Mutational analysis of a minibinder against a thioredoxin-dependent peroxiredoxin

The target is a thioredoxin-dependent peroxiredoxin from Bacteroidota.

Target sequence: MKKLSTILTLTFMFLFGNADAQLKAGDKVPSFQLKDQDGQTFDINSVLGKQPLVIYFYPKDETGTCTKEACAFRDSYEDFTSRGAKVIGISGDDVASHKSFANHHKLPFTLLADTGNKVRKLFGVPKKFIIPGRVTYIVDKQGVITYVFNNLQDGPRHVKEALTALEKMH

Starting binder sequence: QPLTMDQIIDIAEFHYKVFRAENGLDPDVEEPDELPGFEEEDRRFLDWFREKDPEIHEAFMRVLRSL

Here is the predicted structure of the unmutated complex.
Amino acid sequence: MKKLSTILTLTFMFLFGNADAQLKAGDKVPSFQLKDQDGQTFDINSVLGKQPLVIYFYPKDETGTCTKEACAFRDSYEDFTSRGAKVIGISGDDVASHKSFANHHKLPFTLLADTGNKVRKLFGVPKKFIIPGRVTYIVDKQGVITYVFNNLQDGPRHVKEALTALEKMH
Amino acid sequence: QPLTMDQIIDIAEFHYKVFRAENGLDPDVEEPDELPGFEEEDRRFLDWFREKDPEIHEAFMRVLRSL
């Protein structure tokens, strides 16, 4: 009775103990659900473990670097889809903002509304004052992160880093 | 030498703590999770900030627009 209870307690603590640390290469992507730009519930488990993922966090829709980054992902979109990869952008903006942003720049990939920044915190994406970090995660077909790129100032470089990491994936 | 983006953000955070203290709020309370500057409460801070330090305020607004 005590040994089983102790094992269950340790397992529970392990599952919650990493919530504030930034996820790194070798970590599994945690489960989550968010609304996409069309207001539909997107469950990450619909794609996680089934295809490579490019999950990128960005500060805010329609800002200078966020727009350059999103347009760079758009302009290379066929390079991602030809490798079987799904591109997913995440920010704290709401569904309506994401819809407008996607329509304005003809963004062909999924945008997820992380209002309240719960998923950003789950990944441990850093922030400075009120400014959320810009971080891209490359995920293999087993749902494991293989590469993490952090750079706030160079949006388009996230696309190059993502493609390079996908090319190294087998 | 010109201030870096990190230095501008650090100075803006210092001003935010001063603003909170002047308004009888705890200066060390964690910031909201949402990016400010577009809500009514954030406009009060930004208006105060512009009066107190117009050069750093302008530099910080350029940072926010460039994100």

All structures and binding changes reported here are computed predictions, not laboratory measurements.

Step 1. D6E/I9D/L67N alters Asp6 and Ile9 in the binder's first helix, along with its terminal Leu67. Asp6 touches target Lys128, Ile9 touches target Lys128, Phe129 and Ile131, and Leu67 rests against target Pro59, Thr63, Ile131 and Leu152. As far as predicted binding goes, the combination is highly detrimental. No reliable bound arrangement emerges. Making two hydrophobic contacts polar is a plausible cause, although the mutations cannot be separated.

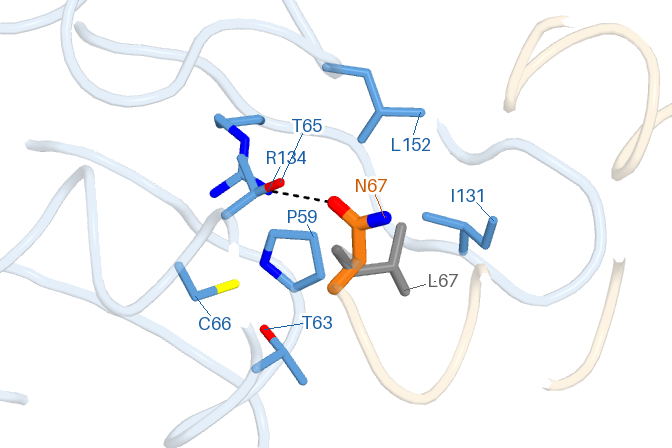
L67N near target Pro59, Thr63, Ile131 and Leu152, with the old side chain gray, the new one orange and target residues blue. Only one of the repeated predictions is pictured each time, with dashes for its possible hydrogen bonds; only those that persist from model to model count as bonds in the text.

Step 2. E31N changes a binder loop residue lying against target Phe129 and Ile130. What it does, basically, is boost predicted binding, and this design becomes the current lead. Asn31 hydrogen-bonds to target Lys127. Binder Asp33 loses its salt bridge to target Lys121, but binder Glu34 now pairs with both lysines. The shorter polar side chain probably lets the loop settle more favorably against them.

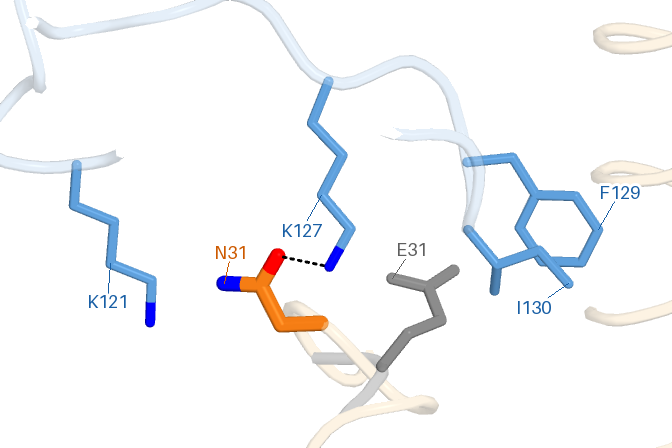
E31N with target Lys121, Lys127, Phe129 and Ile130.

Step 3. Y16D/N31T/L64I replaces binder residues that contact target Phe129, Lys127 and Ile131, respectively. The effect on predicted binding is negative. All three keep their partners, and Thr31 adds a hydrogen bond to the backbone of target Phe129, but both salt bridges from binder Glu34 disappear. That loss, or a charged Asp16 beside an aromatic ring, may outweigh the gain.

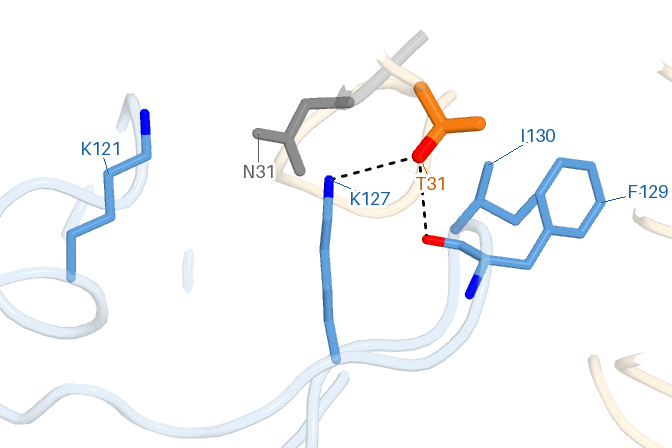
N31T with target Lys121, Lys127, Phe129 and Ile130.

Step 4. F60L changes a residue in the binder's third helix that touches target Phe129. For modelled binding, it is highly detrimental. Leu60 still reaches Phe129, but contacts shift elsewhere, and binder Asn31 loses its hydrogen bond to target Lys127. The larger aromatic ring may be needed to hold the surrounding interface in position.

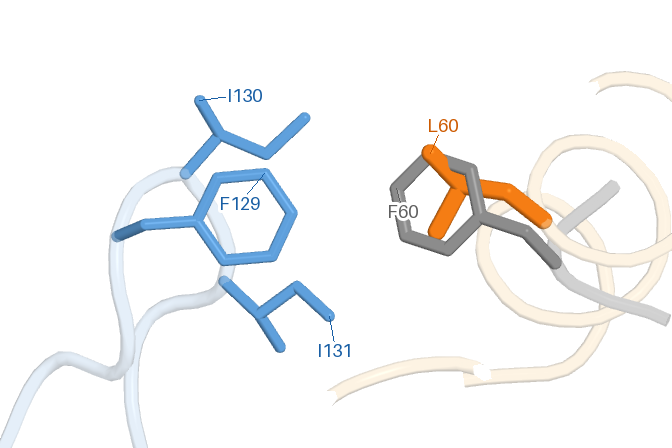
F60L with target Phe129, Ile130 and Ile131.

Step 5. E55A affects a third-helix residue with no persistent target contact. What it does is reduce predicted binding. Ala55 also stays clear of the target, while binder Phe38 loses touch with target Ile130. Any effect is presumably indirect, and the contacts do not establish its cause.

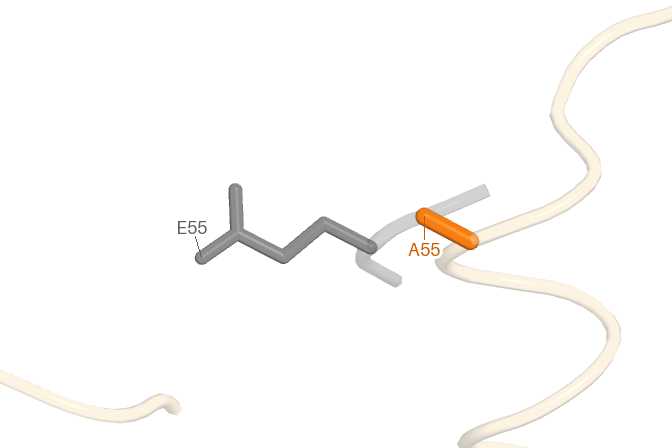
E55A, with no target residue close enough to be drawn.

Step 6. I11L exchanges a first-helix residue that has no stable partner on the target. The effect on computed binding is neutral, and the current lead is retained. Leu11 makes no lasting contact either, as expected for a conservative swap outside the interface.

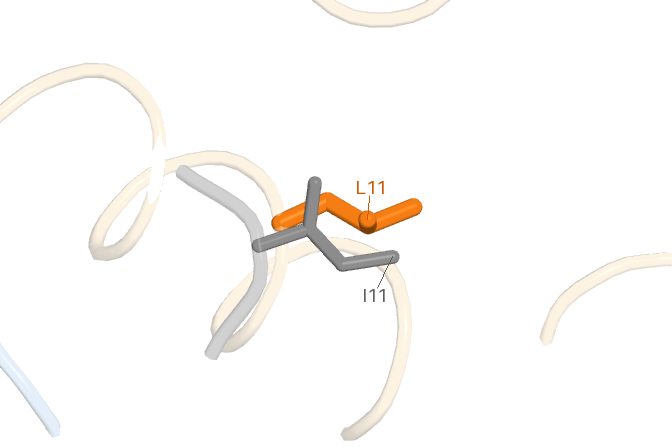
I11L, with no target residue near enough to show.

Step 7. D10W/A12I/N31W enlarges three binder residues: Asp10, salt-bridged to target Lys128; Ala12, against target Phe129; and Asn31, hydrogen-bonded to target Lys127. As far as predicted binding goes, the set is strongly detrimental. Trp10 finds no steady partner, Ile12 still touches Phe129, and Trp31 lies against target Phe129 and Ile130. Binder Asp6 takes over the bridge to Lys128, but binder Glu34 loses its bridge to Lys127. Lost polar pairing and added bulk could both contribute.

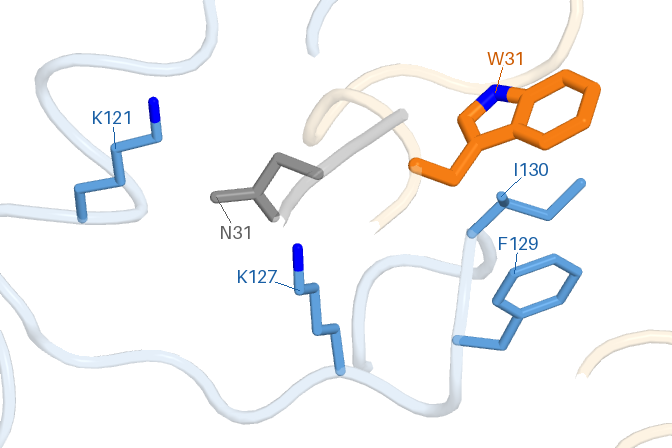
N31W with target Lys121, Lys127, Phe129 and Ile130.

Step 8. L67Q changes the binder's terminal leucine, which touches target Pro59, Thr63, Ile131 and Leu152 and forms backbone hydrogen bonds with target Thr63, Thr65 and Cys66. The mutation reduces predicted binding. Gln67 keeps Pro59 and the bond to Thr63, and its backbone gains a bond to target Arg134, but the other contacts are lost. A polar amide probably suits this largely nonpolar site poorly.

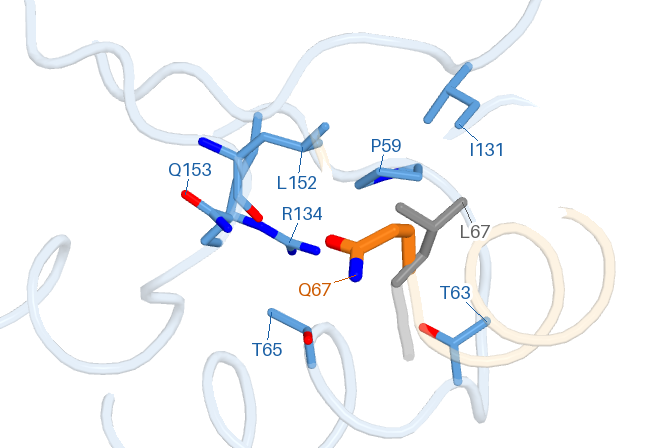
L67Q with target Pro59, Thr63, Ile131, Arg134 and Leu152.

Step 9. I9Y/P32W/L67Q combines that same terminal mutation with changes to binder Ile9, which touches target Lys128 and Ile131, and loop residue Pro32, which grazes target Phe129 and Ile130. The effect on predicted binding is strongly negative. The binder cannot be placed with confidence. Gln67 is already unfavorable alone, and the two bulky aromatics may add crowding.

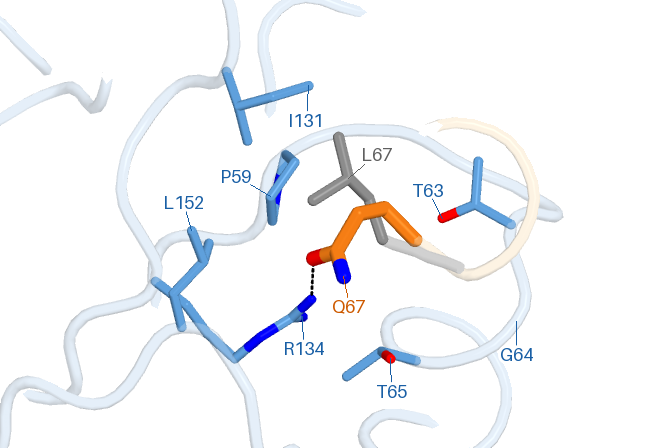
L67Q with target Pro59, Thr63, Gly64, Thr65 and Ile131.

Step 10. A12N replaces the small first-helix residue next to target Phe129. For computed binding, it is highly detrimental. Asn12 still touches the ring, so the contacts alone do not explain the drop. A larger, polar group may fit badly here, and asparagine also favors helices less than alanine does.

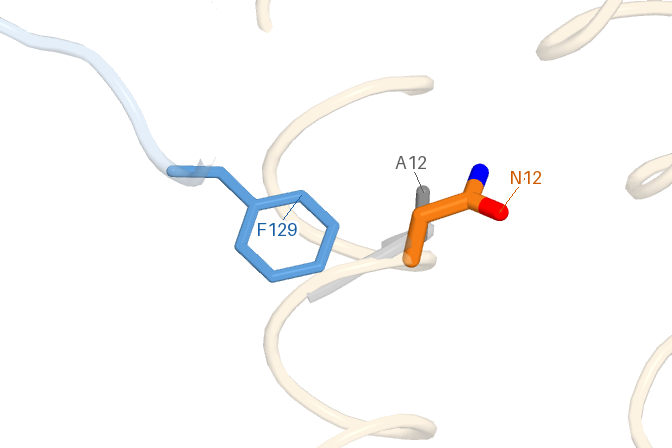
A12N beside target Phe129.

Step 11. I9L reshapes the binder side chain that contacts target Lys128 and Ile131. What it does, basically, is reduce expected binding. Leu9 keeps both partners, while binder Leu67 loses its packing against target Thr63. Because the two residues are isomers, the site appears to select for shape as well as hydrophobicity.

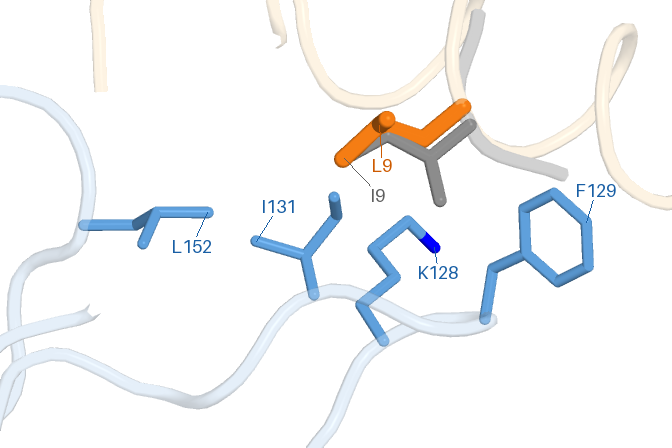
I9L with target Lys128, Phe129, Ile131 and Leu152.

Step 12. Q7E/I11L/N31D changes two first-helix residues without steady target contacts, plus binder Asn31, which hydrogen-bonds to target Lys127. The effect on predicted binding is neutral, so the current lead stays. Glu7 and Leu11 remain off the interface, and Asp31 forms a salt bridge with Lys127. This suggests that position 31 accepts a negative charge, and that the gain in step 2 owes more to side-chain length than to charge removal.

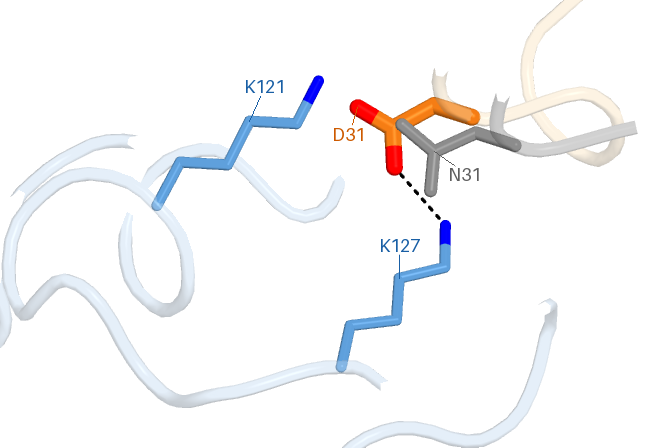
N31D with target Lys121 and Lys127.

Step 13. D42L/F49L/M61Q alters Asp42 and Phe49 in the binder's second helix and Met61 in its third, none of which holds a steady target contact. As far as predicted binding goes, the combination is beneficial, and all three mutations enter the current lead. Leu42 and the unchanged binder Phe60 now touch target Ile130, while Leu49 and Gln61 stay off the interface. Binder Leu64 and Leu67 loosen from target Ile131 and Leu152, respectively. Better hydrophobic cover for Ile130 is a likely explanation, though no variant isolates D42L.

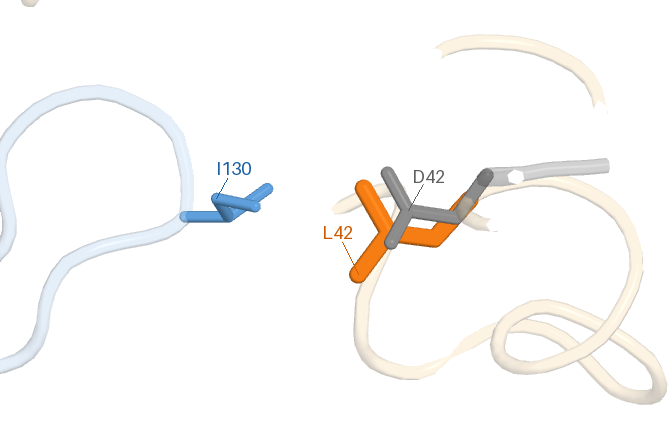
D42L beside target Ile130.

Step 14. D6S/F38T/L64I changes binder Asp6, against target Lys128; second-helix Phe38, against target Ile130; and Leu64, which only brushes target Thr63 and Ile131. Together they reduce modelled binding. Ser6 keeps only marginal contact, Thr38 no longer holds Ile130, and Ile64 remains peripheral. New binder contacts with target Phe129 apparently fail to offset the losses at Ile130 and Lys128.

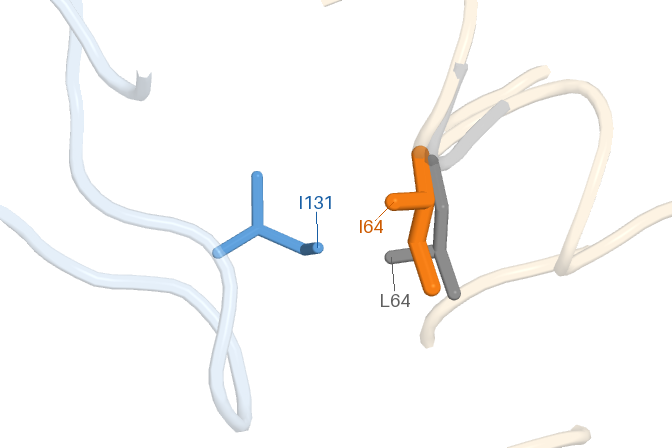
L64I beside target Ile131.

Step 15. D6N/E13N/L67A replaces binder Asp6, against target Lys128; Glu13, against target Phe129; and Leu67, against target Pro59, Thr63 and Ile131. The effect on predicted binding is neutral, and the current lead is kept. Both asparagines retain their partners. Ala67 gives up the leucine's packing and its bonds to target Gly64, Thr65 and Cys66, but hydrogen-bonds through its backbone to target Thr63 and Arg134. Binder Val63 now touches Ile131, perhaps compensating. A large side chain at position 67 thus seems dispensable in this context.

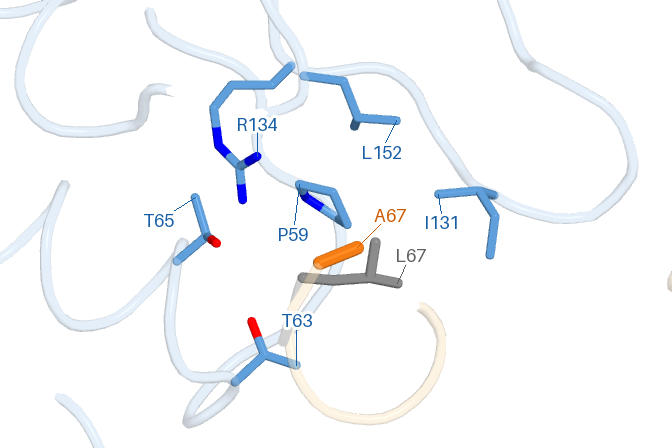
L67A with target Pro59, Thr63, Ile131 and Arg134.

Step 16. A12Q lengthens a binder residue that now only skims target Phe129. For predicted binding, it is detrimental. Gln12 makes fuller contact with the ring, but binder Ile9 loses Phe129 and binder Phe60 loses target Ile130. Together with step 10, this suggests that a larger polar residue disturbs the close fit around Phe129.

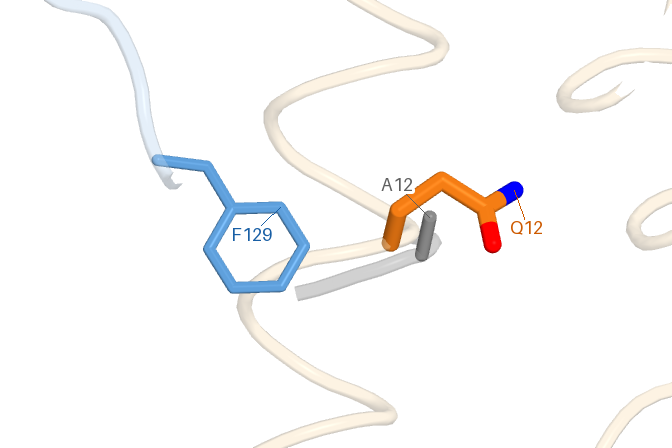
A12Q beside target Phe129.

The best design overall is that of step 13, carrying E31N/D42L/F49L/M61Q. It is predicted to bind far better than the starting design, with a confidently modelled interface.

Final binder sequence: QPLTMDQIIDIAEFHYKVFRAENGLDPDVENPDELPGFEEELRRFLDWLREKDPEIHEAFQRVLRSL

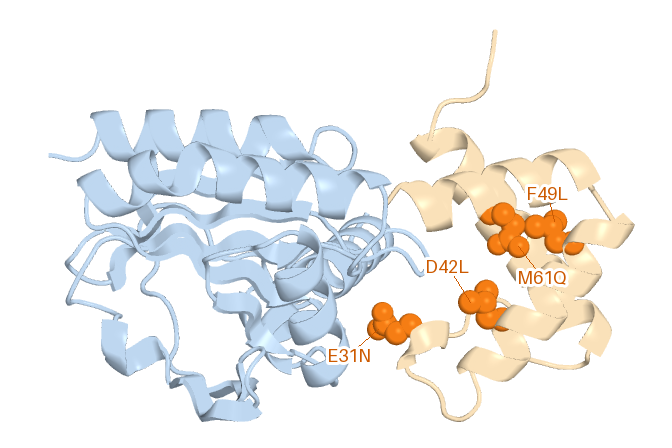
The final complex, with the target pale blue, the binder pale orange and side chains that differ from the start as orange spheres.

The predictions favor a binder that encloses the target's hydrophobic Phe129, Ile130 and Ile131 loop. Binder Ile9 and Phe60 are central, and even leucine is a poorer substitute for either. Tyr16 adds cover for Phe129, and Phe38 and Leu42 for Ile130, although these three are tested only in combinations. Position 12 does best as a small alanine.

Around this core, the models favor polar partners for the target's lysines: binder Asp10 for Lys128, a short Asn or Asp at position 31 and Asp33 for Lys127, and Glu34 for both Lys121 and Lys127. The backbone of binder residues 65 to 67 hydrogen-bonds to target Thr63 through Cys66, with leucine, or possibly alanine, at the terminus. The predictions argue against polar amides at binder positions 12 and 67, bulky replacements for the lysine-binding residues, and alanine in place of Glu55, even though that residue lies outside the interface.